# A nanobody against a PemK/MazF family toxin

The surface this binder covers is a patch of strands and loops, where acidic and basic side chains lie alongside nonpolar ones and several glycines. It belongs to a PemK/MazF family toxin from a type II toxin-antitoxin system of Actinomycetota.

Target sequence: MNRGDVYSIILPQNAGHEISGKRFAVILQSDAFLPRSVVIIAPTSQSARPIVLRPQIEIGGDITRVVLDQVRAVSIDRLKDHIGTIEVHEQWAIDDAIRALFGLN

Starting nanobody: QVQLQESGGGLVQAGGSLRLSCAKSGRWHSASGMGWFRQAPGKEREFVAAIESDDGSTNYADSVKGRFTILRDKGMNTAYLQMNSLEPEDTAVYYCAARFNPEGPNLEYKFWGQGTQVTVSS

Backbone model:
Amino acid sequence: MNRGDVYSIILPQNAGHEISGKRFAVILQSDAFLPRSVVIIAPTSQSARPIVLRPQIEIGGDITRVVLDQVRAVSIDRLKDHIGTIEVHEQWAIDDAIRALFGLN
Amino acid sequence: QVQLQESGGGLVQAGGSLRLSCAKSGRWHSASGMGWFRQAPGKEREFVAAIESDDGSTNYADSVKGRFTILRDKGMNTAYLQMNSLEPEDTAVYYCAARFNPEGPNLEYKFWGQGTQVTVSS
């Protein structure tokens, strides 16, 4: 498991606006802190409104968005199948969006 | 991106059995769904069977229900179609397909194999 790896995940349904159901999860946690029992991920959504905090990526022939404004910690047991790894330019877009999200340089 | 290769097709007598295999390779590992489709001469491609990665649930066309079984290797990139009690109407080119998108409503299969011929003689 490495930063930028994509796993399948099933997120619990709830009444809020939180992303739920069958999704991809992009590993955001630095390789230096992997593996752990709890992992920091961003879920994907094809229907997410396009904003700067939601970089577009391609997984398995489909365009989706990494929803960084819903970053969360999940139990590693929620990460099911390993799907693949995002491209380097996609990782750079995610890095830039993370810096913007947290007001970092 | 993803390559699908079918095998196991051939000529079989009515009432016989065949097992089709589909090996998936390429950049993307586990598909959210894999399926089998078939196309007989002069007909449209039709759904045969599908399996979901997350819960292993299966779905079958009514015409094959009880005779065909879709299987996959857990954690592997291979799907199978066990075809029993074959009938001449099952004669077709059989295609394997893969879908990576886990979320609805667009559950379109994006990757397709070249197809393998199954011929059932009476």
């Amino acid at each position: 498991m490495n930063r930028g790896d994509v796993y399948s995940i099933i997120l619990p349904q709830n009444a809020g606006h939180e992303i739920s159901g069958k999704r991809f999860a992009v590993i955001l946690q630095s390789d230096a802190f992997l593996p752990r029992s709890v992992v920091i991920i961003a879920p994907t959504s094809q229907s997410a409104r396009p904003i700067v905090l939601r970089p577009q990526i391609e997984i398995g022939g489909d365009i989706t968005r990494v929803v960084l404004d819903q970053v969360r910690a999940v139990s590693i047991d929620r990460l099911k199948d390993h799907i693949g790894t995002i491209e380097v330019h996609e990782q750079w877009a995610i890095d830039d969006a993370i810096r913007a999200l947290f007001g970092l340089n | 991106q993803v390559q699908l290769q079918e095998s196991g097709g051939g000529l079989v007598q009515a009432g016989g059995s065949l097992r089709l295999s589909c090996a998936k390779s390429g950049r993307w590992h586990s598909a959210s769904g894999m399926g089998w489709f078939r196309q007989a001469p002069g007909k449209e491609r039709e759904f045969v069977a599908a399996i979901e990665s997350d819960d292993g649930s299966t779905n079958y066309a009514d015409s094959v229900k009880g005779r065909f079984t879709i299987l996959r290797d857990k954690g592997m990139n291979t799907a199978y179609l066990q075809m029993n009690s074959l009938e001449p109407e099952d004669t077709a080119v059989y295609y394997c397909a893969a879908r990576f998108n886990p979320e609805g409503p667009n559950l379109e299969y994006k990757f397709w194999g070249q197809g393998t011929q199954v011929t059932v003689s009476s």

All structures and effects on binding described here come from computational prediction, not from experiment. Residues are numbered sequentially along each chain, without an antibody numbering scheme. Each candidate is made from the working design, the best so far, and compared with it.

## CDR1 and CDR2 around the target's Asp81

The first candidate is H29D+S30I, in CDR1. The binder's His29 rests against the target's His82 and Ile83, sharing a backbone hydrogen bond with the latter, while Ser30 touches the target's Asp81. The predicted outcome for engagement of the target is an improvement, and both swaps are kept.

Asp29 retains the backbone bond and adds a hydrogen bond to His82, and Ile30 pairs its backbone with that of His82. The binder's framework Lys74 also gains a salt bridge to Asp81. The extended backbone pairing probably helps, though neither swap can be credited alone.

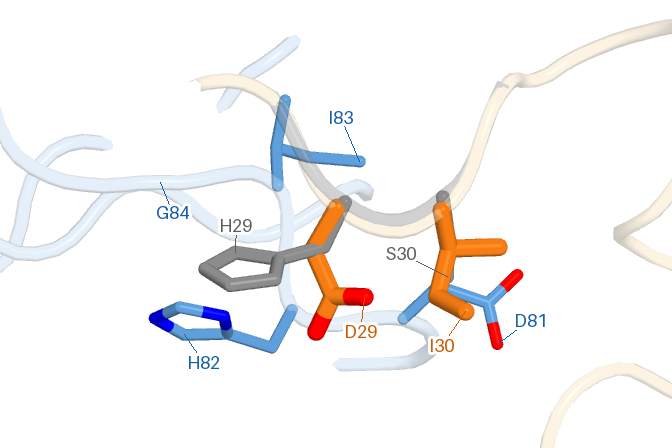
H29D+S30I near the target's Asp81, His82 and Ile83, with old side chains gray, new ones orange and target residues blue. Throughout, dashed lines are the polar contacts of just the one model drawn; some don't hold up in repeat predictions, and the text doesn't count them.

Next, S32R replaces a CDR1 serine that has no stable contact with the target. Predicted binding worsens sharply. Arg32 lies near the target's Lys22, and binder residues 28 to 30 lose contacts, although Phe100 gains some. Repulsion between the positive charges is a plausible cause in this pose.

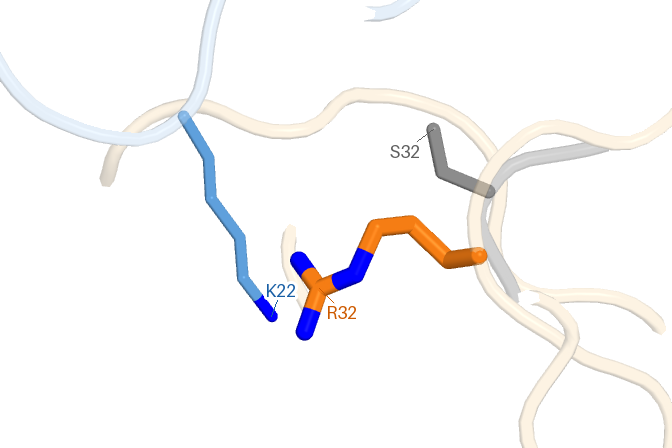
S32R beside the target's Lys22.

In CDR2, S53A removes the hydroxyl of a serine that hydrogen-bonds to the target's Asp81. This swap is expected to lower affinity greatly. Ala53 makes no lasting contact, which suggests that Asp81 has lost a useful polar partner with nothing to replace it.

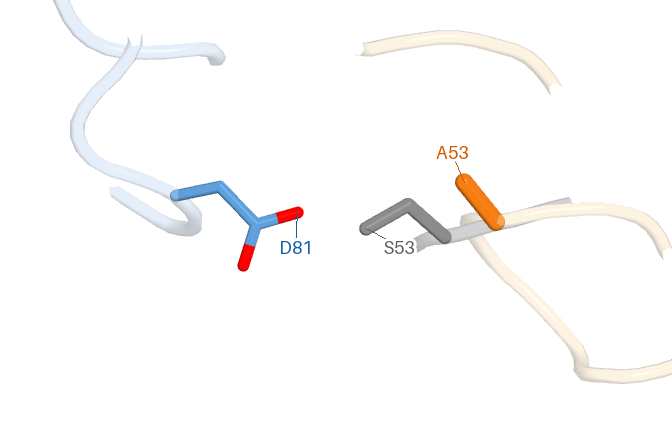
S53A beside the target's Asp81.

D29N+S53P changes both the aspartate that bonds to the target's His82 and Ile83 and the serine that bonds to its Asp81. With these swaps, modelled binding appears much diminished. The binder cannot be placed reliably, so there are no new contacts to interpret. The lost charge or proline's restricted backbone could be responsible.

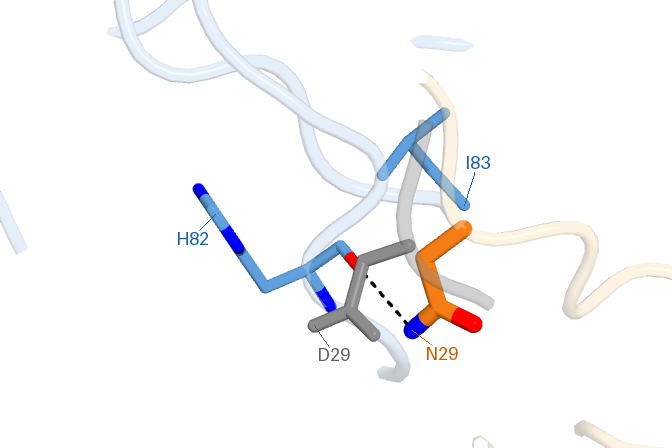
D29N, from the D29N+S53P pair, near the target's His82 and Ile83.

## CDR3 at the target's Arg23

E103M replaces a glutamate that forms a salt bridge with the target's Arg23, touches Ser45 and hydrogen-bonds to the backbone of Gln46. Predicted binding by this variant trails that of the working design. Met103 only grazes the target's Lys22 and Arg23. Methionine has similar reach, so the missing carboxylate is the likely cost.

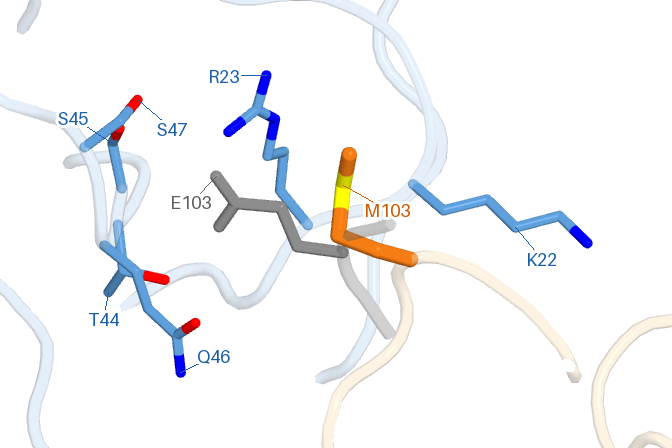
E103M among the target's Lys22, Arg23, Ser45 and Gln46.

## Along CDR1

D29S shortens the binder residue that bonds to the target's His82 and lies against Ile83. Given this swap, computed binding drops steeply. Ser29 keeps only the backbone bond to Ile83, while the binder's Ile30 loses its bond to His82 and Ser53 its bond to Asp81. Aspartate may therefore help position its neighbours.

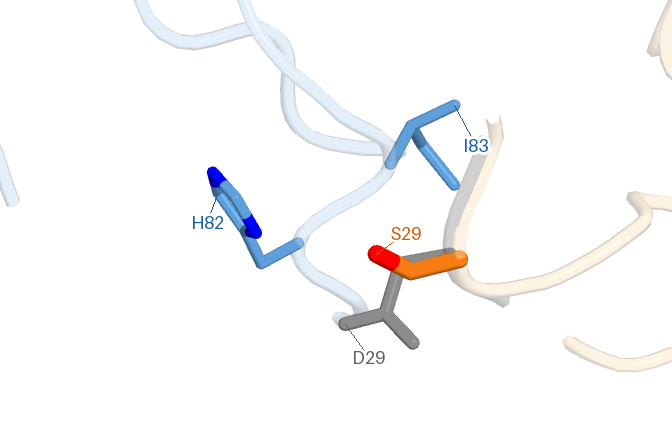
D29S beside the target's His82 and Ile83.

W28R replaces a tryptophan that lies across the target's Glu58, Ile59, Gly60, Ile83 and Gly84. The predicted outcome is a large loss, and no dependable arrangement of the complex emerges. Glycines leave backbone exposed for a flat ring to cover, which a flexible, charged arginine probably does poorly.

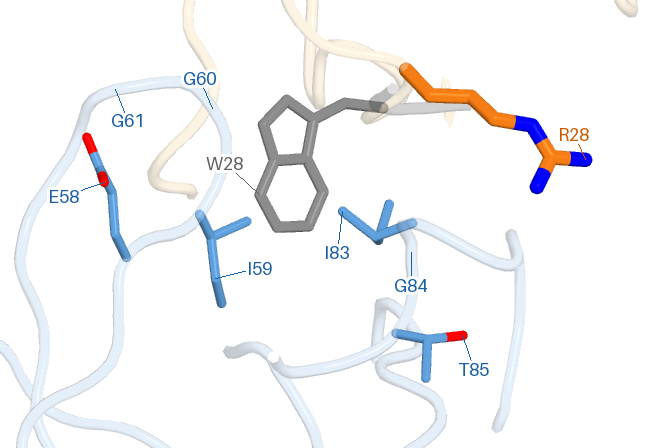
W28R with the target's Glu58 to Gly61 and Ile83 to Thr85.

G33A adds a methyl group at a binder position with no stable target contact. Predicted binding improves, and the swap joins the working design. Ala33 makes no stable contact either, so contacts do not explain the gain. Alanine allows fewer backbone conformations than glycine and may steady the loop.

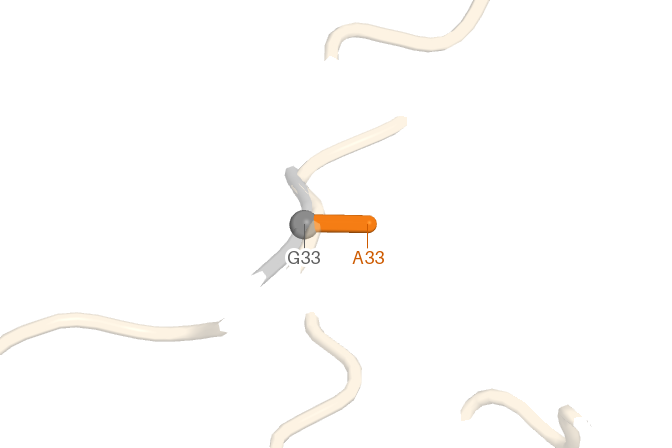
G33A, with no target residue near enough to be drawn.

## CDR3 at the target's Phe24 and Gly60

F100P+P102V alters the binder's Phe100, which touches the target's Gly60, and Pro102, which sits against its Lys22, Arg23 and Phe24. The pair is expected to lower affinity greatly. The model finds no trustworthy placement for this binder. Moving a proline within CDR3 could reshape the loop, but that cannot be separated from the loss of the aromatic ring.

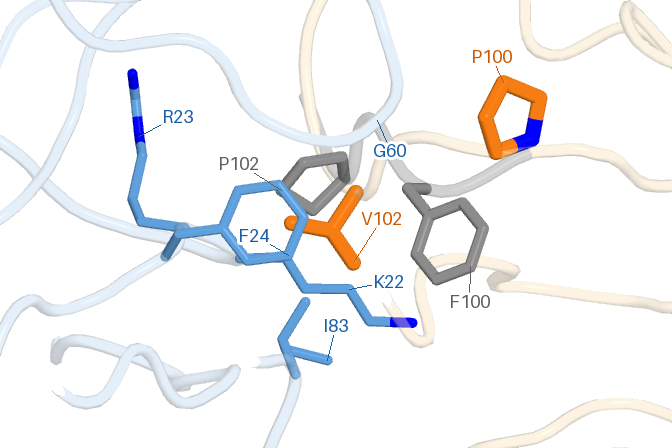
F100P+P102V near the target's Lys22, Arg23, Phe24 and Gly60.

## Side chains facing the target's Asp81

I30L puts an isomer in place of the isoleucine that touches the target's Asp81 and pairs with the backbone of His82. In its presence, modelled binding appears much diminished. Leu30 still reaches Asp81, but the backbone bond is gone. Isoleucine branches nearer the main chain, which may favor the extended shape needed for pairing.

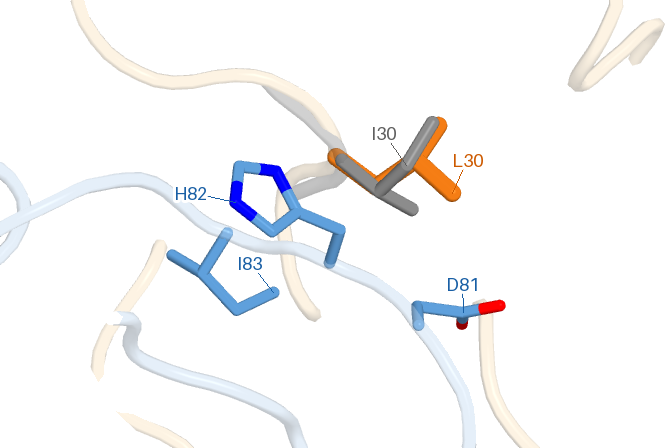
I30L beside the target's Asp81, His82 and Ile83.

S53R places a positive charge where the binder's serine hydrogen-bonds to the target's Asp81. Predicted binding by this variant falls behind that of the working design. Arg53 forms a salt bridge to Asp81, but the binder's Lys74 loses its own, and Lys110 loses a hydrogen bond to the backbone of the target's Gly61. The new bridge seems to displace an existing one.

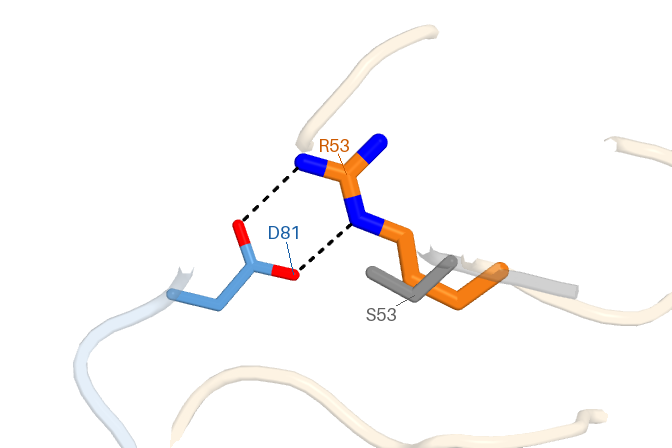
S53R beside the target's Asp81.

I30F brings an aromatic ring to the position where isoleucine meets the target's Asp81 and His82. Computed binding drops steeply. Like leucine, Phe30 touches Asp81 without the backbone bond to His82, so being hydrophobic is apparently not enough here.

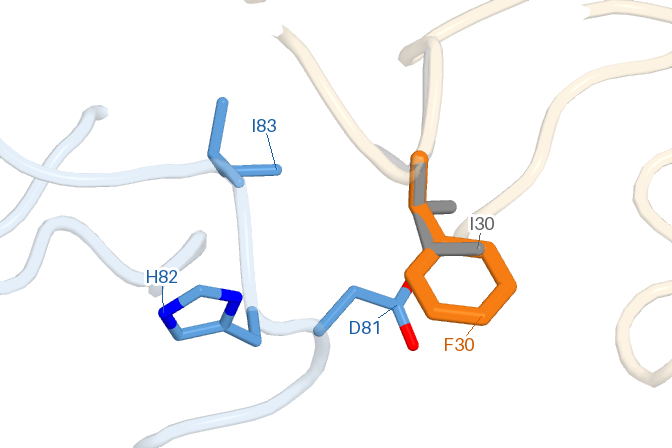
I30F beside the target's Asp81, His82 and Ile83.

## Polar contacts at the target's Glu87 and Gln46

R27N+N101R changes two binder loops. Arg27 forms a salt bridge with the target's Glu87 and bonds to the backbone of Thr85, while Asn101 hydrogen-bonds to the target's Gln46. The predicted outcome is a large loss.

Asn27 merely brushes the target's Ile83. Arg101 keeps the bond to Gln46, but the binder's Glu103 no longer rests against Ser45 and Gln46. Either the lost salt bridge or crowding in CDR3 could contribute.

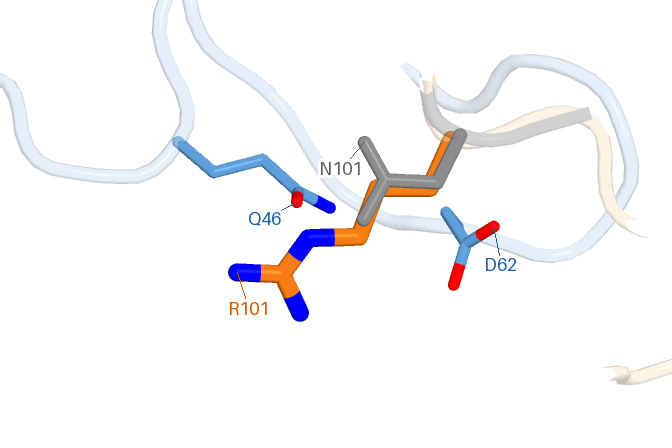
N101R, from the R27N+N101R pair, near the target's Gln46 and Asp62.

## CDR1 and CDR3 over the target's strands

S32R is now tried with Ala33 next door, and the binder's Ser32 still has no stable target contact. Predicted binding improves, and the swap is kept.

Arg32 hydrogen-bonds to the target's Ser8, lies against Phe24 and Ile83, and forms a salt bridge with Asp81. These gains apparently outweigh the costs: the binder's Ser53 loses its bond to Asp81, Asp54 sits near that same negative charge, and Phe111 loses contact with the target's Gly61. Only G33A distinguishes this candidate from the earlier S32R, so alanine probably helps direct the arginine into this site.

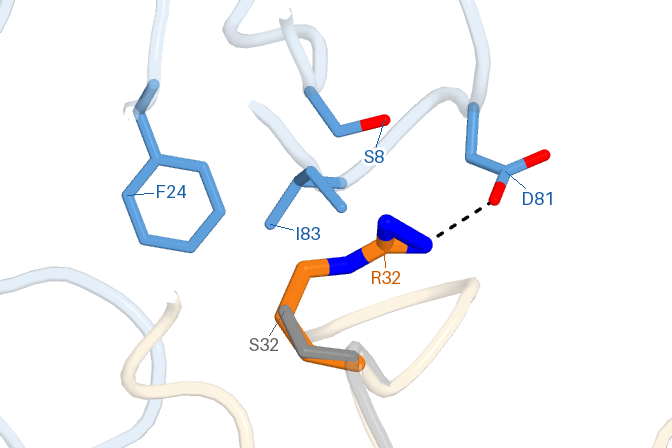
S32R among the target's Ser8, Phe24, Asp81 and Ile83.

R32K+F100W exchanges that arginine, with its contacts to the target's Ser8, Phe24, Asp81 and Ile83, and enlarges the ring touching the target's Gly60. Modelled binding appears much diminished, and the binder's position is uncertain. Lysine lacks arginine's flat, hydrogen-bonding head, and tryptophan may be too bulky, but neither effect is isolated.

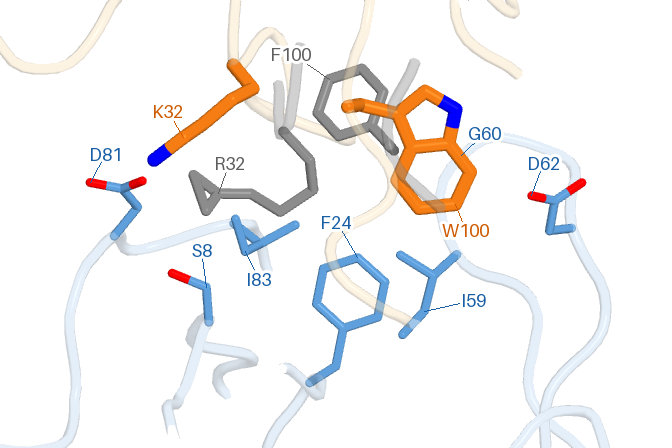
R32K+F100W near the target's Ser8, Phe24, Gly60, Asp81 and Ile83.

F100Y+P102A adds a hydroxyl to the ring on the target's Gly60 and replaces the proline against its Lys22, Arg23 and Phe24. Predicted binding by this variant trails that of the working design.

Tyr100 also reaches the target's Ile83, but Ala102 touches only Lys22. The binder's Arg32 leaves Ser8 and Phe24 and bonds to the backbone of Arg23, while Ser53 and Phe111 regain their earlier contacts. Poorer coverage of Phe24 may explain the loss, though either swap could contribute.

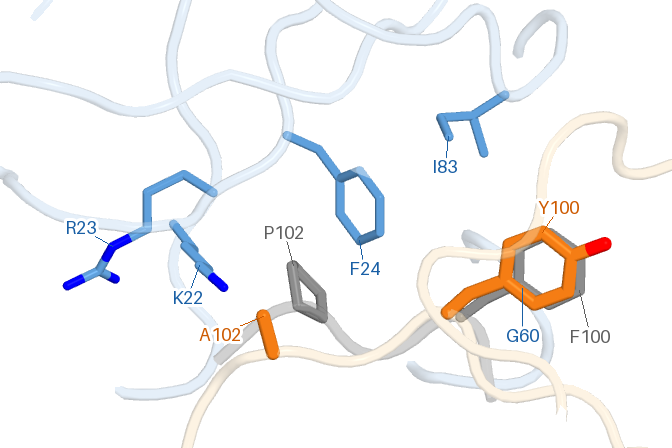
F100Y+P102A near the target's Lys22, Arg23, Phe24, Gly60 and Ile83.

## The whole interface

The best design carries H29D+S30I+S32R+G33A. It is predicted to bind far better than the starting nanobody, and its interface is modelled with confidence.

Final sequence: QVQLQESGGGLVQAGGSLRLSCAKSGRWDIARAMGWFRQAPGKEREFVAAIESDDGSTNYADSVKGRFTILRDKGMNTAYLQMNSLEPEDTAVYYCAARFNPEGPNLEYKFWGQGTQVTVSS

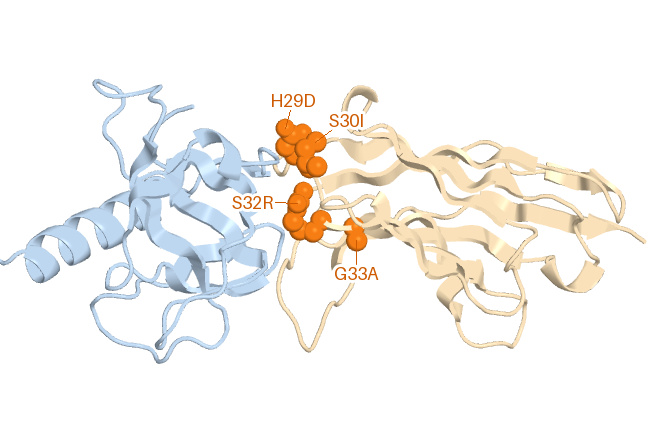
The final complex, with the target pale blue, the binder pale orange and side chains that differ from the start as orange spheres.

In CDR1, the predictions favor a broad aromatic Trp28 over the target's Gly60 and Gly84, followed by Asp29 and a beta-branched Ile30 pairing with the backbone of its Ile83 and His82. They favor Arg32 reaching the target's Ser8 and Asp81 when the binder's next residue is alanine, but not when it is glycine.

In CDR3, they favor an acidic Glu103 against the target's Arg23, and in CDR2 a small polar Ser53, although its swaps all precede the adoption of Arg32. The binder's Arg27, Phe100, Asn101 and Pro102 also seem worth keeping, on evidence from paired swaps only. Its Asp54, Lys74 and Lys110 supply opposite charges to the target's Lys22, Asp81 and Asp62, respectively, but are untested.

The predictions argue against trading Trp28 for arginine, removing the carboxylates at binder positions 29 and 103, disturbing the CDR1 backbone pairing, or adding a charge that meets a like charge or displaces a salt bridge without enough new contact to repay it.